Reshaping an antibody against a bacterial DUF2695 protein

The surface this antibody covers is a helical stretch of a bacterial DUF2695 domain-containing protein, where charged side chains lie beside a methionine, together with the loop that follows it.

Target sequence: MVPATRNSQSDTSHDRRPPIPLSSLGDIFDHLDRTSMTGYECDHTFALTSTFLQKNNLPVEATLEWLGENGAGCDCEVIFNVCPEWEDAVGYTPPDEDDA

Starting antibody Fv: VH: EVQLVESGAEVKKPGASVKVSCKASGYTFTSGNIHWVRQAPGQRLEWMGWIDLGSDIPKYSQKFQDRVTITRDTSASTAYMELSSLRSEDTAIYYCARVSQEKDDDDDDDEPKPNYYWGQGTLVTVSS VL: QSALTQPASVSGSPGQSITISCTGTSSDPRLLDYVSWFQQHPGKAPKLMLYDVSKRASGVSSRFSGSKSGNTASLTISGLQAEDEADYYCSSPVGHNRGVFGGGTKLTVL

Predicted starting complex, target first:
């Protein structure tokens, strides 16, 4: 069996880039963060993410598929599983001690 | 139904600390958020901080970060806010508020709505 | 300085419409997308009236409406009634798990 070889040498991105701009991915993280303060509890769907994508005229089905490939099955898993792997690439910075 | 009962009024001297309790009744204390908001006499509402009841992780406004501690005791269904190094300008009513997203009868779709449950307020007076 | 700025007071007569403004900071262009409005009568805890700019909380009269244009959110009360006399606060999450209130607006009904 021939081992797989990665061909991307100068690119710091993971396996596959999102089907939306990185700035839009960062905006999803920010939206989910701000919404969390309103007592939102995830219903284990992509309800908030889907609505955000629709409002911003972004591809819904392709983006949700990509999020699934990156470990999210719902809104809370976007923050829990996707955000930590992508926050540097999108420039999203969580609050530090000076902001708390 | 959720009810929040705060501890009684307190009179403190400058430099002391105060700890206000907020006892929730209901069977899902470990879900939702508790926010602390104060209001000095005749003044605006001032957000102080909040705690996620599930994770026990508090967050604070920059103004109060050095003097406020927000905690919870799950076995007593009670959240606490402690403010140290009290000054006369800390004289205020201190509110706790639980915020949760709930479905409502008047909802025209399946979208949940935020619901706020407020304590009755705790007057803390700081005077020499 | 608060990230949300409100006029100190507004007034109106019964039956009129009035509007209370809430101006955000330009450094946070999404701040007003999440604005809530609270009504507070003297000696009482605040009551949620609107959230997410224009959505009414449960049991809130359709006389209360909200909108946003540019960097200003607005609460409009139509058919003004005596019981609408209260303090009104806008509030929003500022990102990074923190929140803020505007300075509040005292509504007087003549």
């Amino acid at each position: 069996m021939v081992p797989a070889t990665r061909n991307s040498q100068s690119d710091t991105s993971h396996d596959r880039r999102p089907p939306i701009p990185l700035s839009s991915l960062g905006d999803i993280f920010d939206h989910l963060d701000r919404t969390s303060m309103t007592g939102y509890e995830c219903d284990h769907t992509f309800a908030l993410t889907s609505t955000f994508l629709q409002k911003n005229n972004l591809p819904v089905e392709a983006t949700l598929e990509w999020l699934g490939e990156n470990g999210a099955g719902c809104d809370c898993e976007v923050i829990f599983n996707v955000c930590p792997e992508w926050e540097d690439a999108v420039g999203y910075t969580p609050p530090d001690e000076d902001d708390a | 139904e959720v009810q929040l009962v705060e501890s009684g009024a307190e009179v403190k001297k400058p430099g002391a600390s105060v700890k206000v309790s907020c006892k929730a009744s209901g069977y899902t204390f470990t879900s939702g958020n508790i926010h602390w908001v104060r209001q000095a006499p005749g003044q605006r509402l001032e957000w102080m901080g909040w705690i996620d009841l599930g994770s026990d992780i508090p967050k604070y406004s920059q103004k109060f970060q050095d003097r406020v501690t927000i905690t919870r005791d799950t076995s007593a269904s009670t959240a606490y806010m402690e403010l140290s190094s009290l000054r006369s300008e800390d004289t205020a009513i201190y509110y706790c508020a639980r915020v949760s997203q709930e479905k409502d009868d008047d909802d025209d779709d399946d979208e949940p709505k935020p619901n706020y449950y407020w304590g009755q307020g705790t007057l803390v007076t700081v005077s020499s | 300085q608060s990230a949300l700025t409100q006029p100190a007071s507004v007034s109106g007569s019964p039956g009129q419409s009035i509007t209370i403004s809430c101006t955000g900071t330009s450094s946070d262009p999404r701040l007003l997308d999440y604005v809530s409005w609270f009504q507070q009568h003297p000696g009482k805890a605040p009551k949620l009236m609107l959230y997410d700019v224009s959505k009414r909380a449960s049991g809130v009269s359709s006389r209360f409406s909200g909108s946003k244009s540019g960097n200003t959110a607005s609460l409009t009360i139509s058919g003004l009634q005596a019981e609408d006399e209260a303090d009104y606060y806008c509030s929003s999450p500022v990102g990074h798990n923190r929140g803020v209130f505007g300075g509040g607006t005292k509504l007087t009904v003549l």

Every structure and outcome here comes from computed models of the complex, and none is measured. H: and L: mark the binder's heavy and light chains, each numbered sequentially, while target residues have no prefix. Each mutant is compared with the parent, the best design so far.

Problem: L:D28 in CDR-L1 forms a salt bridge with R34. Is the L:D28->E mutant predicted to bind better than the parent?

Solution: No, it is predicted to bind worse, and the parent stays. Glutamate keeps the bridge, and H:V99 gains contact with G39, so the contacts do not explain the drop.

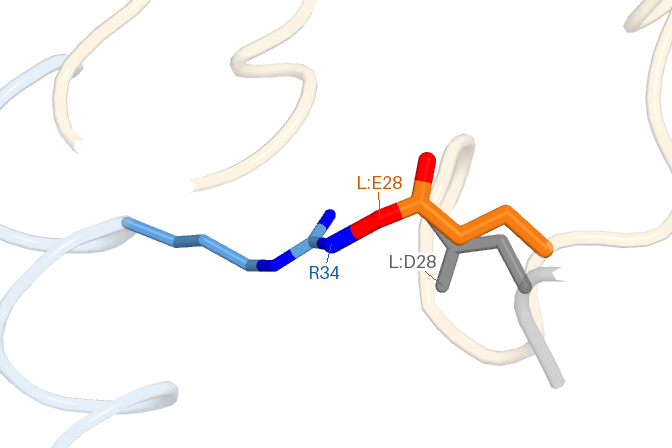
L:D28->E beside R34, with the old side chain gray, the new one orange and the target blue. Dashes in these pictures mark polar contacts in a single prediction; the text counts only contacts that most of the models share.

Problem: H:G32 in CDR-H1 hydrogen-bonds to E41 through its backbone, and H:V99 in CDR-H3 rests against T38. Does H:G32->Y + H:V99->L weaken the predicted hold?

Solution: Yes, greatly, and the pair is dropped. No reliable complex emerges. Both swaps add bulk, so crowding is plausible, but neither can be blamed alone.

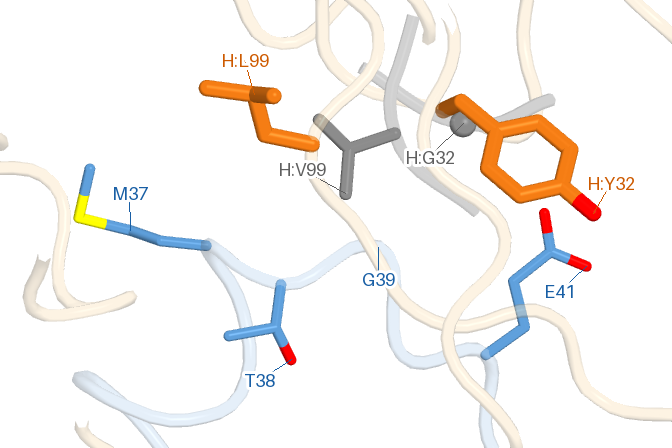
H:G32->Y + H:V99->L overlaid on the parent's pose, near M37, T38, G39 and E41.

Problem: H:S55 in CDR-H2 has no steady target contact, and L:G99 in CDR-L3 only grazes M37. Where does H:S55->Y + L:G99->R land relative to the parent?

Solution: Above it in predicted binding, so both swaps carry forward. H:Y55 lies against C76, E77 and F80 and hydrogen-bonds to E77, while L:R99 contacts M37 and bonds to its backbone. The pose shifts: H:D52 meets F80, H:R98 bridges to E41, and H:H35 loses its bond to M37. Larger side chains probably help by reaching unused surface, though their shares cannot be separated.

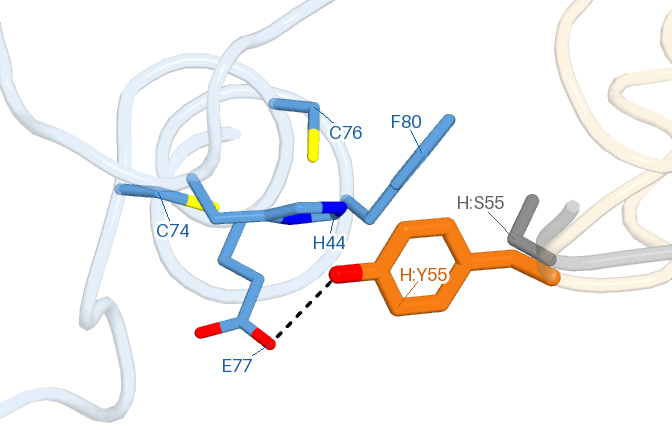
H:S55->Y near C76, E77 and F80, with the earlier binder overlaid on the mutant's pose.

Problem: In CDR-H3, H:V99 touches T38 and G39, while H:Q101 hydrogen-bonds to both and touches Y40. L:Y34 in CDR-L1 bonds to H31 and leans on R34, and L:G95 in CDR-L3 skims D30, D33, R34 and Y92. Is H:V99->S + H:Q101->Y + L:Y34->D + L:G95->R expected to improve binding?

Solution: No, predicted binding is far poorer, with no dependable pose, and the parent stands. Disturbing several hydrogen bonds at once may be responsible, but no single swap is isolated.

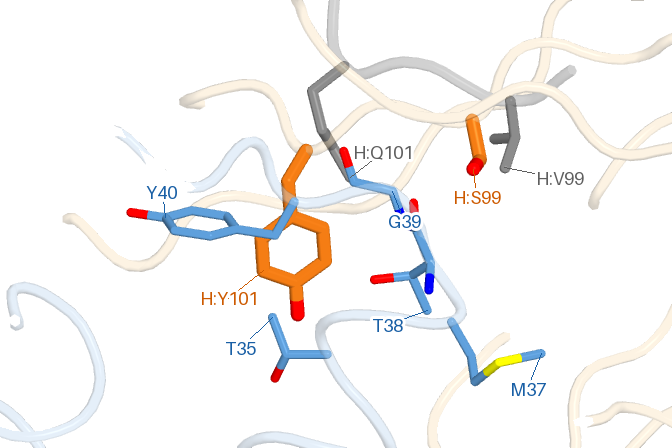
H:V99->S + H:Q101->Y beside T38, G39 and Y40.

Problem: H:R98 in CDR-H3 makes a salt bridge with E41. Does H:R98->D loosen the modelled grip?

Solution: Yes, and the swap is discarded. Aspartate makes no steady target contact, and H:Y55 loses its packing against E77. A short, negative side chain is probably a poor neighbour for the acidic E41.

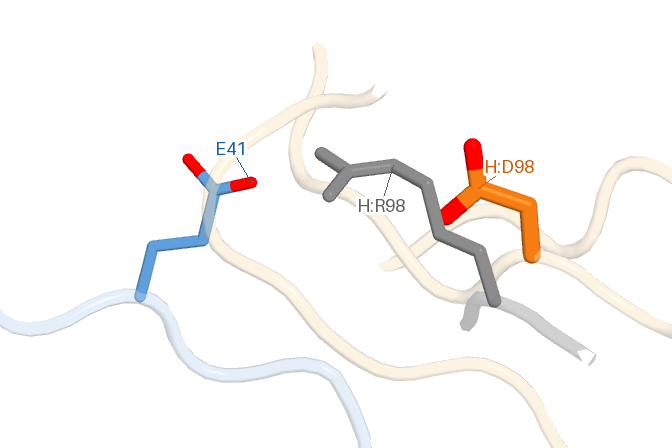
H:R98->D beside E41.

Problem: H:P114 in CDR-H3 only brushes T38. Where does H:P114->L rank against the parent?

Solution: Above it in the predictions, making this the new parent. Leucine covers T38, G39 and Y40, while L:Y51 and L:D52 also engage Y40, the latter with a hydrogen bond. Packing of H:Q62 on E97 and H:Q101 on G39 is lost. Leucine's nonpolar reach likely fills space along this loop, and removing proline may also free the backbone.

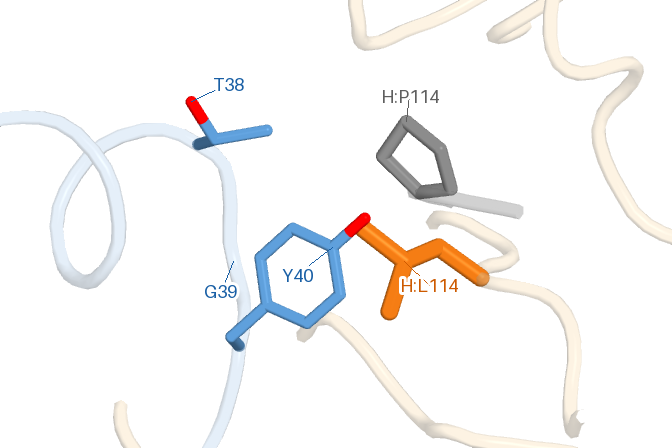
H:P114->L beside T38, G39 and Y40.

Problem: H:R98 still pairs with E41. Is H:R98->Y a better predicted binder than the parent?

Solution: No, it is far poorer and is set aside. The model cannot place the binder with confidence. Like aspartate, tyrosine removes the positive charge, and its ring may also fit badly at the base of CDR-H3.

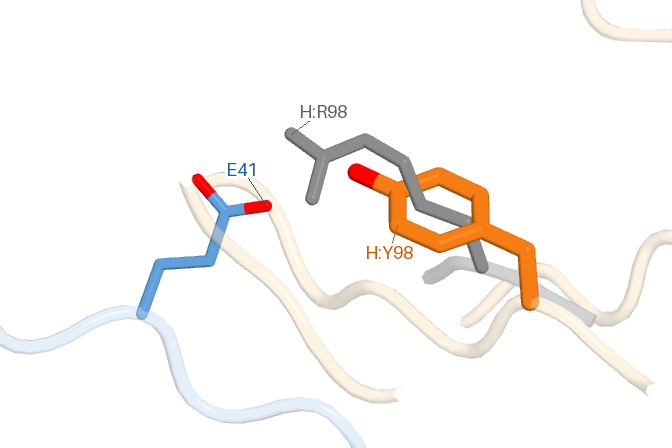
H:R98->Y beside E41.

Problem: H:S31 in CDR-H1 makes glancing contact with E41. Does H:S31->G reduce the predicted hold?

Solution: No, the hold is about the same, and serine stays. Glycine has no steady contact, which suggests that this side chain contributes little.

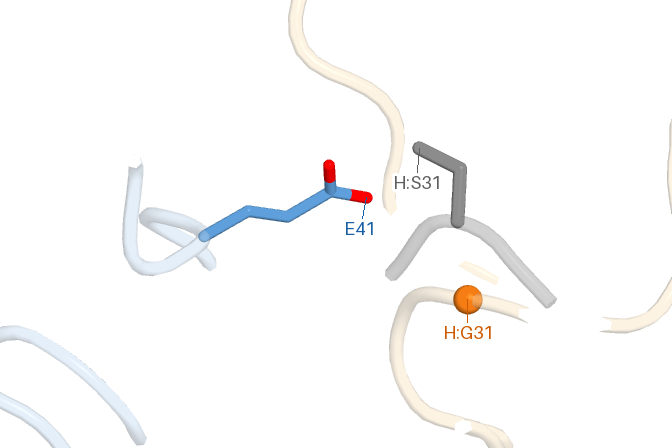
H:S31->G near E41.

Problem: H:I57 in CDR-H2 sits against F80. Where does H:I57->M land relative to the parent?

Solution: About on par in predicted binding, so isoleucine remains. Methionine also meets F80, and H:Q101 gains contact with Y40. Either hydrophobic side chain seems to serve beside the aromatic ring.

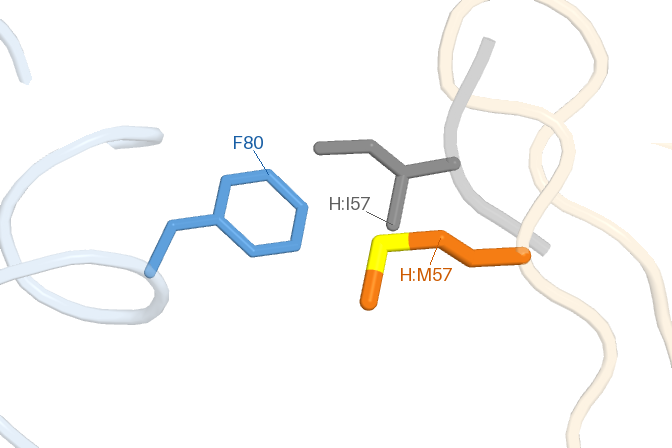
H:I57->M beside F80.

Problem: H:D52 in CDR-H2 lightly touches C76 and F80, while L:D33 in CDR-L1 has no steady contact. Is H:D52->F + L:D33->E expected to bind better?

Solution: No, it is expected to bind worse, and neither swap is kept. H:F52 packs against F80, L:E33 still finds no partner, and L:Y34 loses its packing on H31. The new ring may be too bulky, though the light-chain swap could also be responsible.

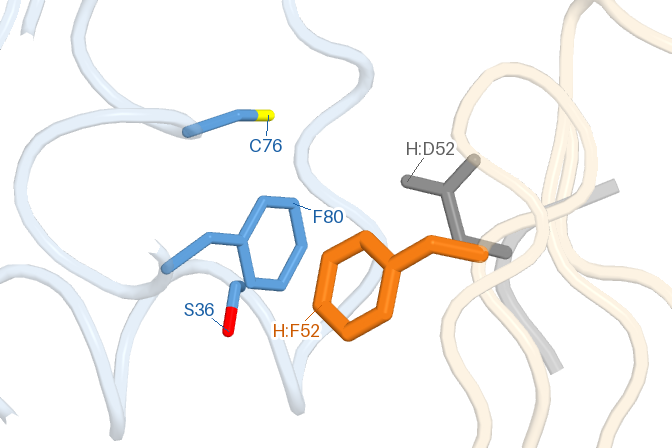
H:D52->F near S36, C76 and F80.

Problem: H:H35 in CDR-H1 grazes M37, while L:Y34 bonds to H31 and rests on H31 and R34. Does H:H35->F + L:Y34->E weaken the computed hold?

Solution: Yes, severely, leaving no trustworthy pose, so the parent stays. This mutant and the one carrying L:Y34->D both trade the ring for an acid. That suggests the tyrosine matters, although both include other swaps.

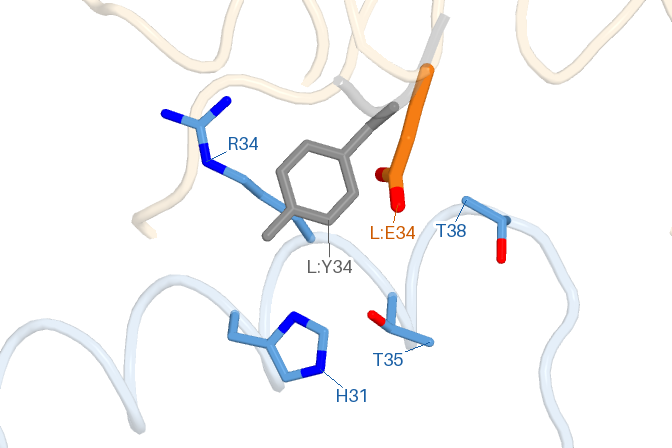
L:Y34->E near H31, R34, T35 and T38.

Problem: In CDR-L1, L:D28 bridges to R34 and L:S36 skims T38. L:D52 in CDR-L2 hydrogen-bonds to Y40, and L:P93 in CDR-L3 nestles against R34 and M37. Where does L:D28->S + L:S36->T + L:D52->E + L:P93->G rank?

Solution: Far below the parent in the predictions, and all four are dropped. No convincing complex forms. Losing both the salt bridge and the rigid proline around R34 is a plausible cause, but the effects are entangled.

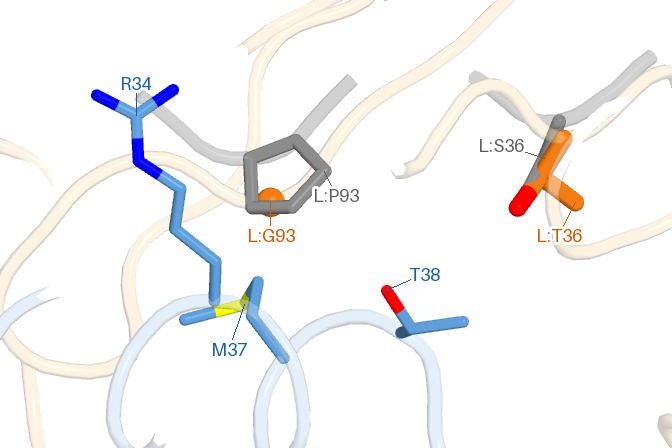
L:S36->T + L:P93->G overlaid on the parent's pose, near R34, M37 and T38.

Problem: H:D52 brushes C76 and F80, and H:V99 contacts G39. In CDR-L3, L:G95 skims D30, D33, R34 and Y92, and the backbone of L:N97 bonds to D33. Is H:D52->N + H:V99->T + L:G95->R + L:N97->L a better predicted binder?

Solution: Yes, and all four carry forward. H:N52 packs against F80, and H:T99 keeps the G39 contact. L:R95 lies along Y92 and P95 and bonds to the backbone of T93, while L:L97 meets D33, M37 and I79. H:Y27 gains a hydrogen bond to E41 as H:R98 loses its bridge, so that bridge appears replaceable. Broader packing by CDR-L3 may explain the gain, though no swap earns sole credit. L:G95->R also appears in an earlier, much poorer mutant, so a group's result says little about each member.

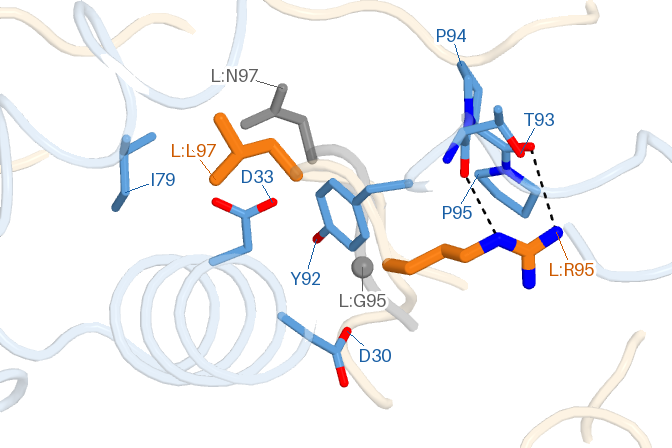
L:G95->R + L:N97->L near D33, I79, Y92, T93 and P95.

Problem: L:P93 touches R34 and M37, and its backbone hydrogen-bonds to R34. Does L:P93->K reduce the modelled hold?

Solution: Yes, sharply, and proline stays. The mutant has no reliable pose. A compact ring probably fits here and shapes CDR-L3 as flexible lysine cannot, which also agrees with the mutant containing L:P93->G.

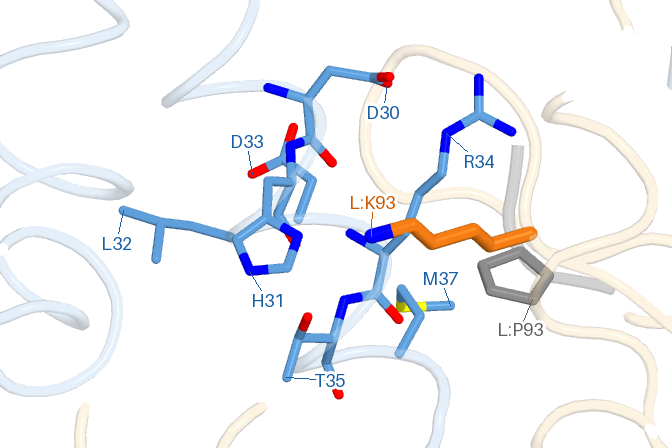
L:P93->K overlaid on the parent's pose, near D33, R34 and M37.

Problem: H:Q101 now rests against E41 and hydrogen-bonds to its backbone. Where does H:Q101->Y land relative to the parent?

Solution: Far below it in predicted binding, so glutamine stays. Tyrosine merely grazes Y40. Although L:H96 gains contact with P95, H:Y27 loses packing on E41, H:L114 loses Y40, and L:R95 loses its bond to T93. The ring likely cannot reproduce glutamine's bonding to the loop, which may also contribute to the earlier result with this swap.

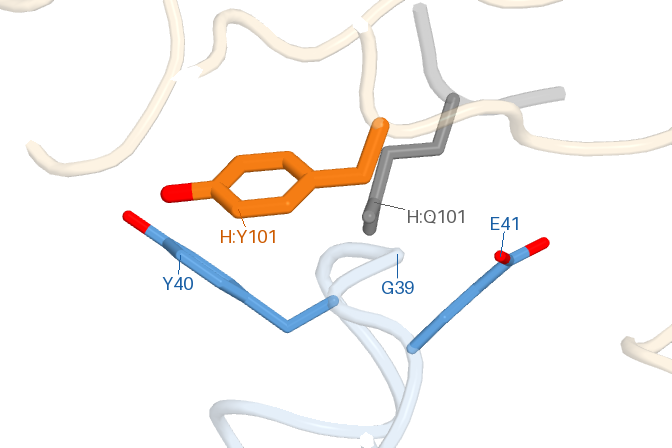
H:Q101->Y beside G39, Y40 and E41.

The best design carries H:D52->N + H:S55->Y + H:V99->T + H:P114->L + L:G95->R + L:N97->L + L:G99->R. It is predicted to bind far better than the start, with a confidently modelled interface.

Final sequences: VH: EVQLVESGAEVKKPGASVKVSCKASGYTFTSGNIHWVRQAPGQRLEWMGWINLGYDIPKYSQKFQDRVTITRDTSASTAYMELSSLRSEDTAIYYCARTSQEKDDDDDDDEPKLNYYWGQGTLVTVSS VL: QSALTQPASVSGSPGQSITISCTGTSSDPRLLDYVSWFQQHPGKAPKLMLYDVSKRASGVSSRFSGSKSGNTASLTISGLQAEDEADYYCSSPVRHLRRVFGGGTKLTVL

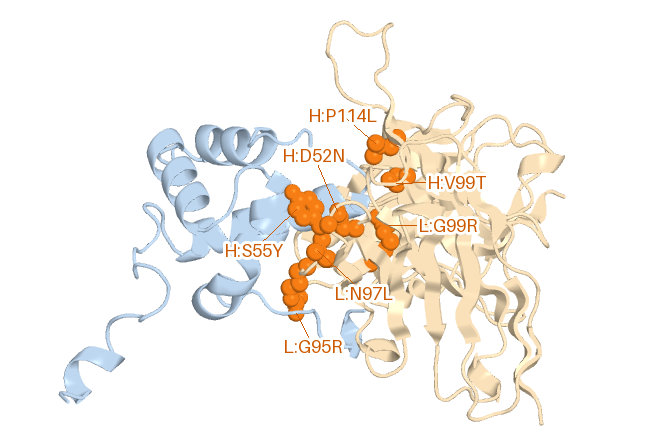
The final complex, with the target pale blue, the binder pale orange and changed side chains as orange spheres.

On the target's helix, the predictions favor enclosing M37 with H:H35, H:W47, H:W50, L:L97 and the compact L:P93. Beside it they favor matched charges, with L:R30 facing D27 and D30 and the short acid L:D28 facing R34, while the aromatic L:Y34 bonds to H31.

Along T38 to E41, they favor nonpolar leucine at H:114, a slim hydrogen-bonding glutamine at H:101 and arginine at H:98, each supported by single swaps. The arginine's support, however, comes from parents in which it still bridges to E41.

Farther out, they favor tyrosine at H:55 against C76, E77 and F80, and arginine at L:95 against Y92 to P95. These gains, like those involving L:L97 and L:R99, are seen only in combinations. H:57 accepts isoleucine or methionine, and H:31 serine or glycine.

The predictions argue against a longer acid at L:28, lysine at L:93, aspartate or tyrosine at H:98, and tyrosine at H:101. With less certainty, because other swaps accompany them, they also disfavor acids at L:34 and bulky rings at H:32, H:35 and H:52.